A binder for this site on a PIN domain-containing protein faces a problem of mixed chemistry. The largely helical surface sets leucine, proline and phenylalanine among negatively charged glutamates. Covering nonpolar side chains is generally favorable, whereas taking water away from a charge is costly unless a polar partner replaces it.

Target sequence: MSNNVILDASALLVLLKNEPGADMIEPLLGRIIMSSISVSEVAASLLNSDMTLQECQEAILPFISTIVPFNEEQAFLAAELEKQIKDYDLSLADKACLALAQQMKLPLYTANKNWEKLQLEMIKIKLLLQ

Starting nanobody (VHH): QVQLVESGGGLVQAGGSLRLSCAASGSIDSIRWAGWYRQAPGKERELVAAIYITGDYTYYADSVKGRFTISRDNAKNTVYLQMNSLKPEDTAVYYCAAYDSLVPTMYWGQGTQVTVSS

Co-folded model of the target and the binder:
Amino acid sequence: MSNNVILDASALLVLLKNEPGADMIEPLLGRIIMSSISVSEVAASLLNSDMTLQECQEAILPFISTIVPFNEEQAFLAAELEKQIKDYDLSLADKACLALAQQMKLPLYTANKNWEKLQLEMIKIKLLLQ
Amino acid sequence: QVQLVESGGGLVQAGGSLRLSCAASGSIDSIRWAGWYRQAPGKERELVAAIYITGDYTYYADSVKGRFTISRDNAKNTVYLQMNSLKPEDTAVYYCAAYDSLVPTMYWGQGTQVTVSS
């Protein structure tokens, strides 16, 4: 049984910025899987005038064990999820992360409190305490 | 501002060992991980090893697993890379790096040359 976990961008940013909730993620280092779309969001959040793209990659990648490309199966899973989640104003990136968690049957960690309300049978969502 | 100063590089025969040191000074309270990158001529800089500041997680590139060990001494604010069973392909400039969560930003040392002769 895999003990890997999925993080969305908000969860990894909590760790990277050492915000409340980071201590829940520290034991997960070495076991973190992320959607490539979530990684893009993290990188965008970290980019500033003094940091090149290469430097952002170098800062982020030590924390992530596996980056999974967004693929055809995930695209249709994300579309199917829309029926259950359209009232929660979730982005395509959020749906891609949920689809990955469903595809891999792994728990998903997030800092977005609104996700606590999601009642998705196939996806175990863990909320970081903030 | 954080300053990182590397030492310990040099010339060594294949099969030998070296220990790199990286001493950190300045405003280091928000450093979350430190580690080592290396860059050989004509190649991109690559992550070699990293240690999360709590000390519970370490990372190693596949090419160095079992041969290199990263460690730290909190009293000296120093991170070490023990390099054993060195190979000519380990020849590179080795850079100490640290991730600071406050800004956030990366800090880099000036680099230290490691040359492994066959």

Structures and outcomes alike are computed rather than measured, with each change in binding reflecting how a structure prediction model rates that variant's interface. Numbering runs sequentially along each chain, without an antibody scheme. Every mutation is in the binder, and each candidate is made from, and compared with, the best design so far.

## Candidate 1: positions 32 and 52

The pair p.Arg32Gln + p.Tyr52Arg is predicted to destabilize the complex greatly. In the binder's CDR1 loop, Gln32 still touches target Asn18 but lacks arginine's salt bridge to target Glu26. In CDR2, Arg52 supplies such a bridge but gives up tyrosine's packing against target Leu15, Leu29 and Phe63. Relocating the charge apparently cannot repay the lost nonpolar contact.

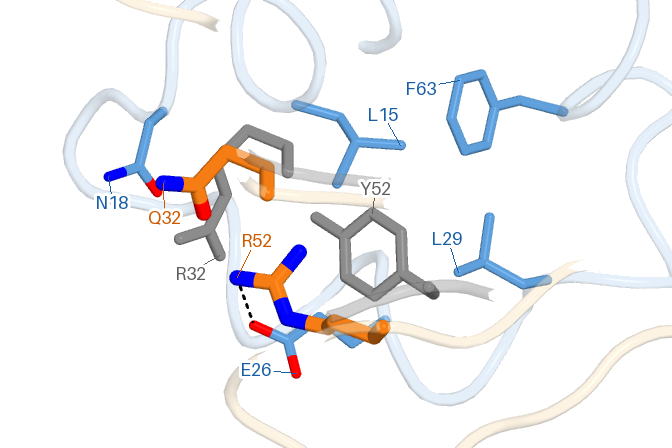
The p.Arg32Gln + p.Tyr52Arg sites, with old side chains gray, new ones orange, and target Leu15, Asn18, Glu26, Leu29 and Phe63 blue. The close-ups each come from a single predicted structure, whose polar contacts are dashed; the description keeps to bonds found in a majority of the models.

## Candidate 2: position 101

With p.Ser101Tyr, predicted stability is essentially unchanged. This CDR3 residue keeps its contact with target Lys17 and now also meets target Asn18, forming a hydrogen bond. The added contacts bring no evident benefit, so the starting design stays.

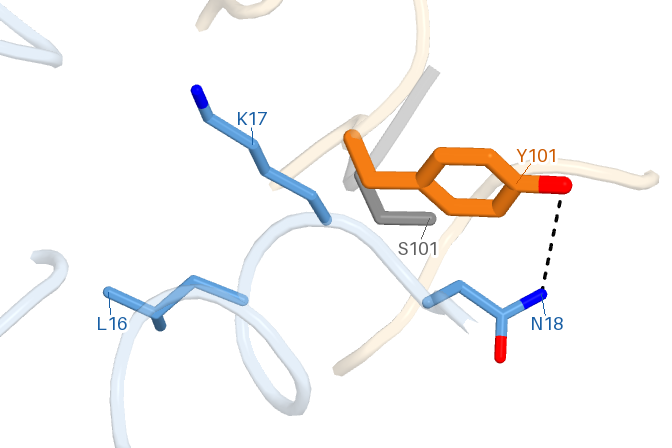
The p.Ser101Tyr site beside target Leu16, Lys17 and Asn18.

## Candidate 3: positions 32 and 52

Together, p.Arg32Tyr + p.Tyr52Phe are predicted to stabilize the complex. Binder Tyr32 replaces the salt bridge to target Glu26 with a hydrogen bond and lies against target Leu15 as well as Asn18. Binder Phe52 loses its hydrogen bond to target Glu26 and its contact with Leu15, but still covers target Glu26, Leu29 and Phe63. The rings may divide the polar and nonpolar work better this way. Both mutations are carried forward.

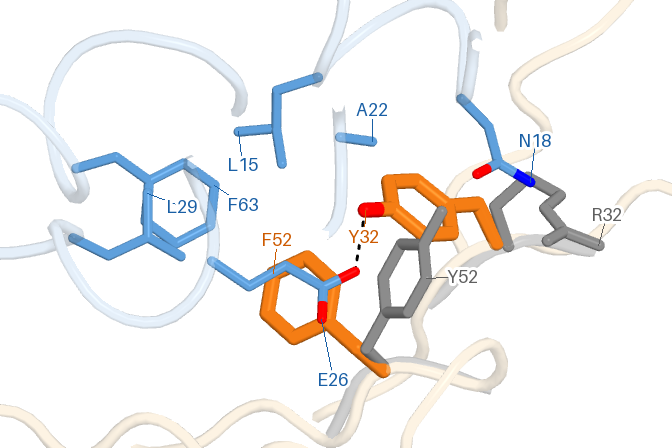
The p.Arg32Tyr + p.Tyr52Phe sites near target Leu15, Glu26 and Phe63, with the old binder laid onto the new pose.

## Candidate 4: position 33

The mutation p.Trp33Leu is predicted to destabilize the complex. The smaller CDR1 side chain retains contact with target Phe63 and adds Leu29, but the binder shifts, and its framework residues Tyr37 and Arg45 lose their hydrogen bond and salt bridge to target Glu58. Tryptophan's bulk may help set the binder's orientation.

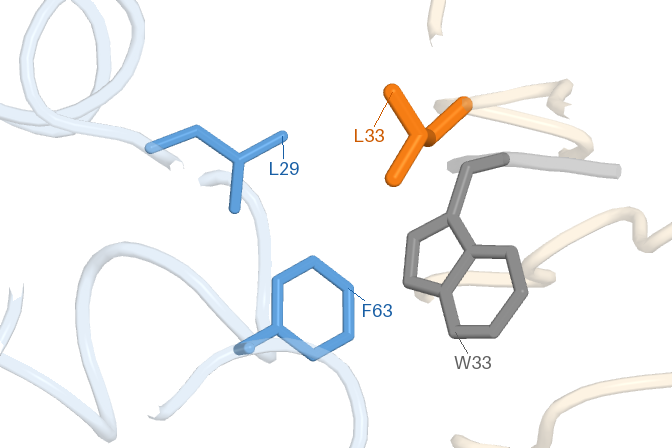
The p.Trp33Leu site with target Leu29 and Phe63.

## Candidate 5: positions 57 and 99

Combining p.Tyr57Asp + p.Tyr99Ile is expected to destabilize the complex. Asp57 in CDR2 loses contact with target Leu29 and brings a negative charge close to target Glu26. Ile99 in CDR3 touches target Phe63, abandoning tyrosine's packing and backbone hydrogen bond at target Leu16. The pose shifts, and both repulsion and the missing bond could contribute.

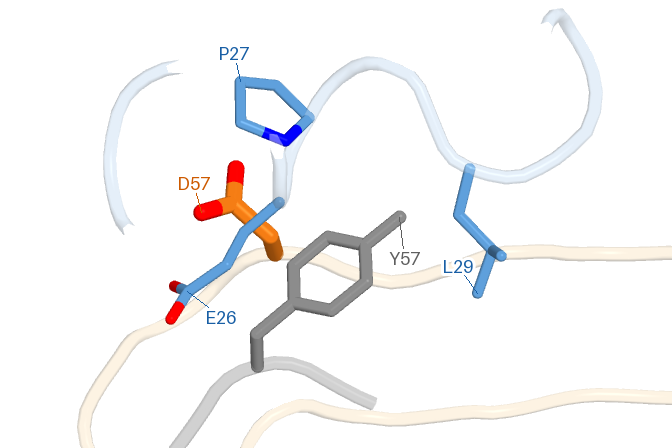
The p.Tyr57Asp site facing target Glu26, Pro27 and Leu29.

## Candidate 6: positions 32 and 57

Strong destabilization is predicted for p.Tyr32Phe + p.Tyr57Leu. Binder Phe32 still rests on target Leu15 and Asn18 but has no hydroxyl to offer Glu26. Binder Leu57 stays against target Glu26 while losing Pro27 and Leu29. Either the lost bond or the reduced coverage might be responsible.

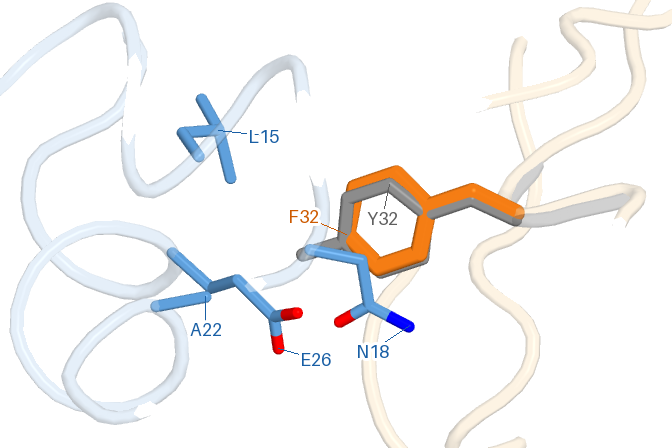
The p.Tyr32Phe site among target Leu15, Asn18, Ala22 and Glu26.

## Candidate 7: positions 52 and 103

The pair p.Phe52Tyr + p.Val103Asn is predicted to destabilize the complex sharply. Binder Tyr52 touches the same residues as phenylalanine, while Asn103 in CDR3 loses only a glancing contact with target Ser49. Elsewhere, binder Pro104 leaves target Met51, and binder Trp108 loses a hydrogen bond to target Glu55. Burying an unpartnered hydroxyl may be costly, but the contacts do not clearly explain so large an effect.

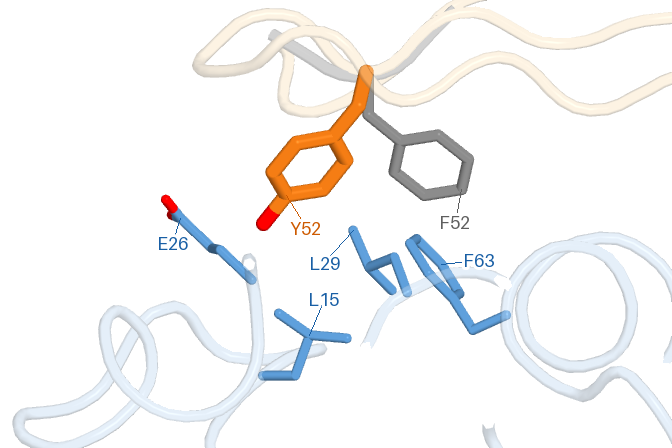
The p.Phe52Tyr site near target Glu26, Leu29 and Phe63, with the old binder superimposed on the new pose.

## Candidate 8: position 55

On its own, p.Gly55Arg is predicted to stabilize the complex. Glycine at this CDR2 position has no lasting contact with the target, whereas arginine reaches target Asp23 and forms a salt bridge with Glu26. A positive charge plausibly suits this acidic patch, and here it replaces no packing side chain. The mutation joins the best design so far.

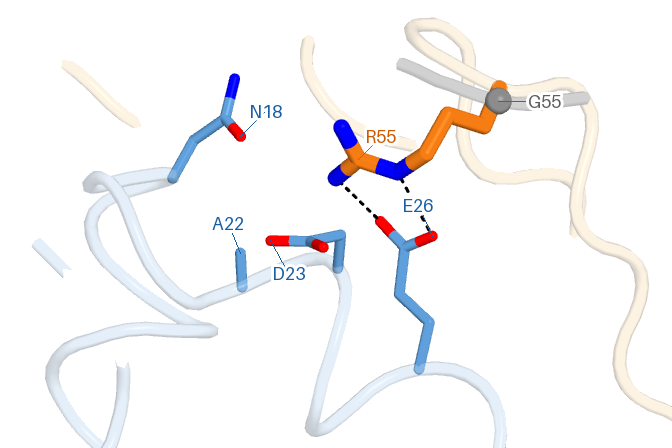
The p.Gly55Arg site with target Asn18, Ala22, Asp23 and Glu26.

## Candidate 9: positions 55 and 59

Introducing p.Arg55Thr + p.Tyr59Phe is expected to stabilize the complex further. Binder Thr55 gives up the salt bridge and the contact with target Asp23, instead nestling against target Glu26 with a hydrogen bond. Also in CDR2, Phe59 loses a hydrogen bond to the backbone of target Pro62, but extends its packing from target Leu29 and Phe63 to Gly30 and Pro62. A closer fit may outweigh the lost interactions, though neither mutation can be credited alone. Both are kept.

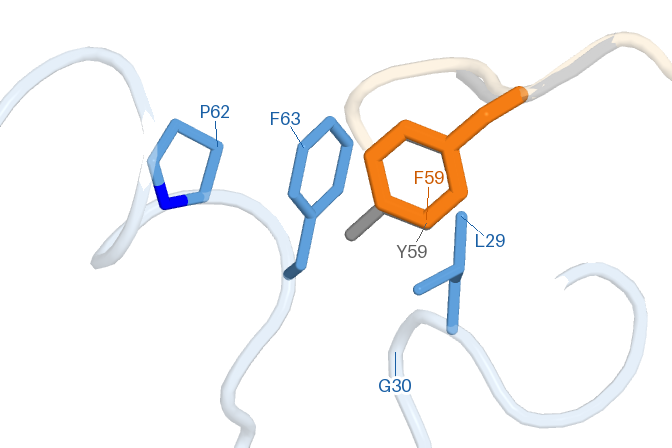
The p.Tyr59Phe site against target Leu29, Gly30, Pro62 and Phe63.

## Candidate 10: positions 32 and 52

With p.Tyr32Phe + p.Phe52Lys, the complex is predicted to be greatly destabilized. Binder Phe32 loses target Leu15 and the hydrogen bond to Glu26. Binder Lys52 touches only target Glu26, releasing Leu29 and Phe63, and binder Thr55 also disengages. As with arginine earlier, a positive charge seems a poor substitute for the ring at position 52.

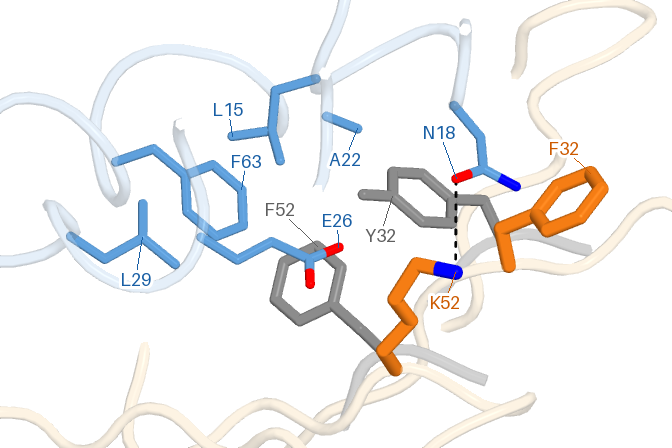
The p.Tyr32Phe + p.Phe52Lys sites near target Leu15, Glu26, Leu29 and Phe63.

## Candidate 11: positions 32 and 54

The combination p.Tyr32Val + p.Thr54His leaves predicted stability about the same. Binder Val32 keeps target Asn18 but loses Leu15 and the bond to Glu26, while position 54 in CDR2 merely brushes target Asn18 instead of Glu26. Binder Phe52 picks up target Leu15, which may compensate. The Tyr32 hydrogen bond thus appears dispensable in some settings. Neither mutation is kept.

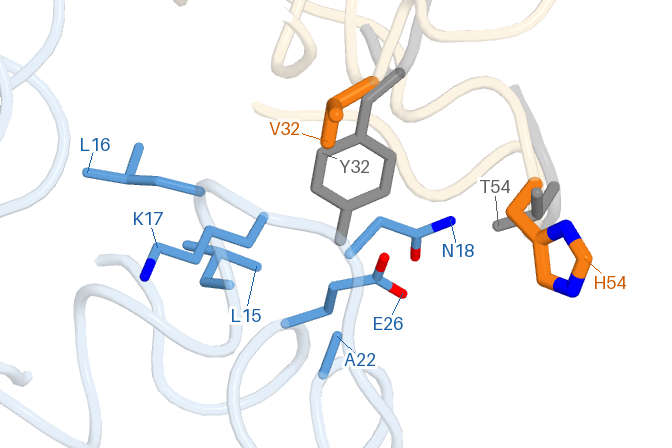
The p.Tyr32Val + p.Thr54His sites near target Leu15, Asn18 and Glu26.

## Candidate 12: position 99

The mutation p.Tyr99Lys is predicted to destabilize the complex severely. Binder Tyr99 lies against target Leu16 and Met51 and hydrogen bonds to the Leu16 backbone, whereas lysine contacts target Phe63 instead. Binder Tyr32 and Tyr37 also lose their hydrogen bonds to target Glu26 and Glu58, respectively, suggesting that Tyr99 helps align the wider interface.

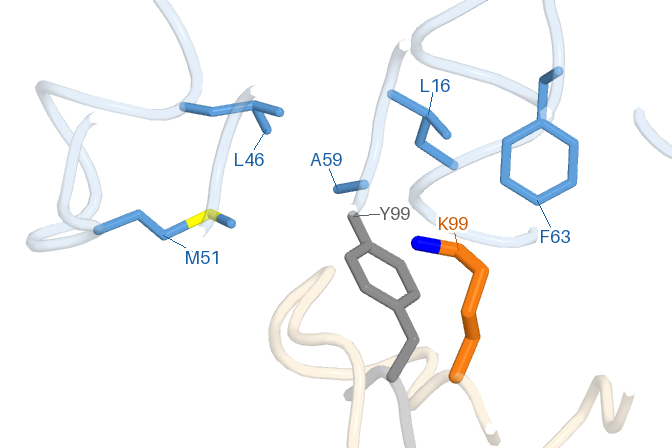
The p.Tyr99Lys site among target Leu16, Met51 and Phe63.

## Candidate 13: positions 32 and 57

Destabilization is predicted for p.Tyr32Met + p.Tyr57Val. Binder Met32 preserves packing with target Leu15 and Asn18 but cannot donate a hydrogen bond to Glu26. The binder's shorter Val57 no longer reaches target Pro27. These nonpolar replacements seem to do only part of the tyrosines' work.

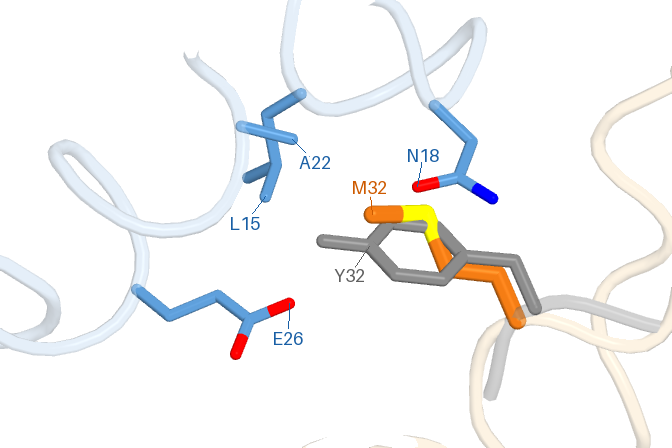
The p.Tyr32Met site beside target Leu15, Asn18, Ala22 and Glu26.

## Candidate 14: positions 52 and 103

Together, p.Phe52His + p.Val103Met are expected to destabilize the complex greatly. Binder His52 still meets target Glu26, Leu29 and Phe63, Met103 finds no consistent partner on the target, and binder Thr55 loses its hydrogen bond. A smaller, more polar ring may suit the nonpolar patch poorly even with the same neighbors. As in candidate 7, however, the loss of binder Val103 could also matter.

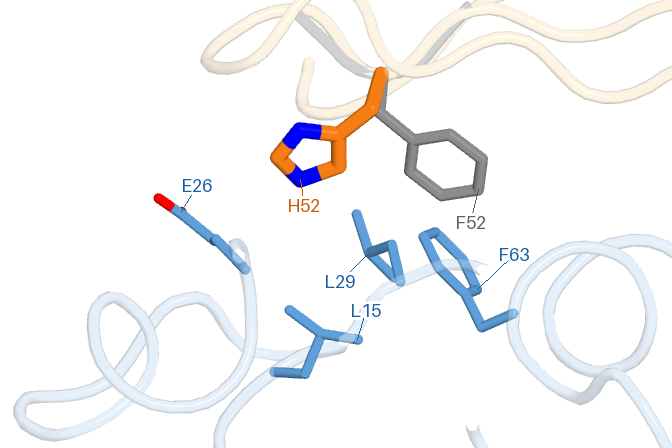
The p.Phe52His site near target Glu26, Leu29 and Phe63, with the old binder overlaid on the new pose.

## Candidate 15: positions 32 and 33

For p.Tyr32Asn + p.Trp33Tyr, the prediction is a large destabilization. Binder Asn32 only grazes target Asn18, losing Leu15 and Glu26, while binder Tyr33 touches target Leu29 as well as Phe63. The binder shifts, its Tyr37 moving from target Glu58 to Pro62. This resembles candidate 4 and again suggests a positioning role for tryptophan.

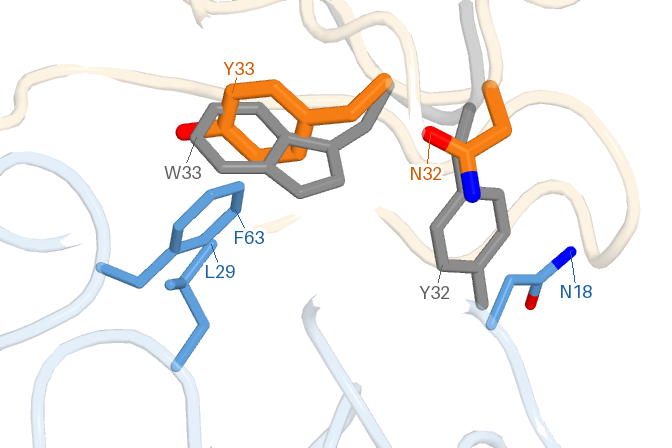
The p.Tyr32Asn + p.Trp33Tyr sites with target Asn18, Leu29 and Phe63, the old binder laid onto the new pose.

## Candidate 16: position 99

By itself, p.Tyr99Leu is predicted to destabilize the complex strongly. Leucine settles against target Ala59 and Phe63 instead of Leu16 and Met51, and the backbone hydrogen bond disappears. Binder Tyr32 turns from target Glu26 to the backbone of target Leu15 and Leu16. Hydrophobicity alone appears insufficient without tyrosine's reach and polar tip.

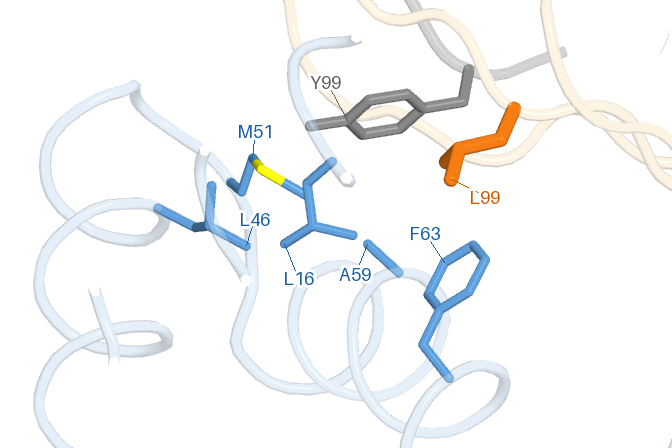
The p.Tyr99Leu site among target Leu16, Met51, Ala59 and Phe63.

## Candidate 17: positions 55 and 57

The pair p.Thr55Met + p.Tyr57His is predicted to destabilize the complex. Binder Met55 only skims target Asp23 and Glu26, losing threonine's hydrogen bond. Binder His57 keeps its packing with target Glu26 and Pro27 and forms its own bond to that glutamate, but this apparently does not make up the difference.

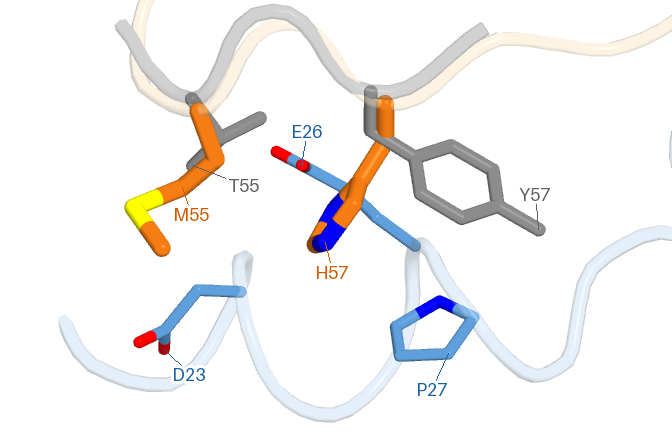
The p.Thr55Met + p.Tyr57His sites facing target Asp23, Glu26 and Pro27.

## Candidate 18: positions 99 and 101

Introducing p.Tyr99Gly + p.Ser101Thr is expected to destabilize the complex sharply. Binder Gly99 has no side chain to engage target Leu16 or Met51, and binder Thr101 touches target Asn18 instead of Lys17. Binder Tyr32 again loses its bond to target Glu26. The single mutations at position 99 make the missing tyrosine a likely contributor, though threonine's share is unknown.

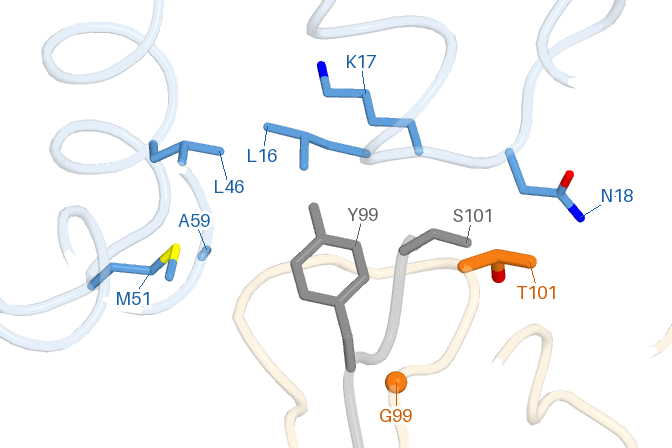
The p.Tyr99Gly + p.Ser101Thr sites near target Leu16, Lys17, Asn18 and Met51.

## What the predictions favor

The best design overall is candidate 9, which differs from the start by p.Arg32Tyr + p.Tyr52Phe + p.Gly55Thr + p.Tyr59Phe and is predicted to form a far more stable complex.

Final sequence: QVQLVESGGGLVQAGGSLRLSCAASGSIDSIYWAGWYRQAPGKERELVAAIFITTDYTFYADSVKGRFTISRDNAKNTVYLQMNSLKPEDTAVYYCAAYDSLVPTMYWGQGTQVTVSS

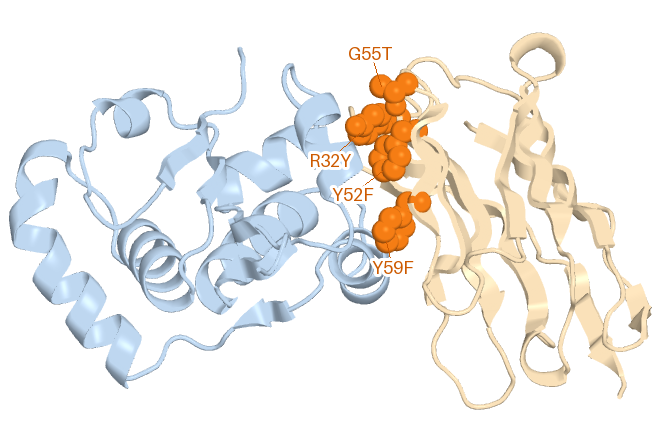
The final complex, with the target pale blue, the binder pale orange and side chains that differ from the start as orange spheres.

The predictions favor aromatic cover for the target's nonpolar surface, with binder Phe52 and Phe59 over target Leu29 and Phe63 and the binder's bulky Trp33 alongside. The clearest preference is for binder Tyr99, which combines packing against target Leu16 and Met51 with a backbone hydrogen bond.

Around target Glu26, they favor polar partners that leave this packing intact. Binder position 55 does well with arginine or, alongside Phe59, threonine. Tyrosines suit binder positions 32 and 57, although that evidence comes from paired mutations, and Val32 is tolerated together with His54. The binder's framework residues Tyr37, Arg45 and Trp108, never mutated here, hold the acidic patch at target Glu55 and Glu58 in the model.

The changes to avoid, by these predictions, are charged or more polar replacements for binder Phe52, an acid or a small aliphatic side chain at position 57, a smaller residue at position 33, and loss of the tyrosine at position 99.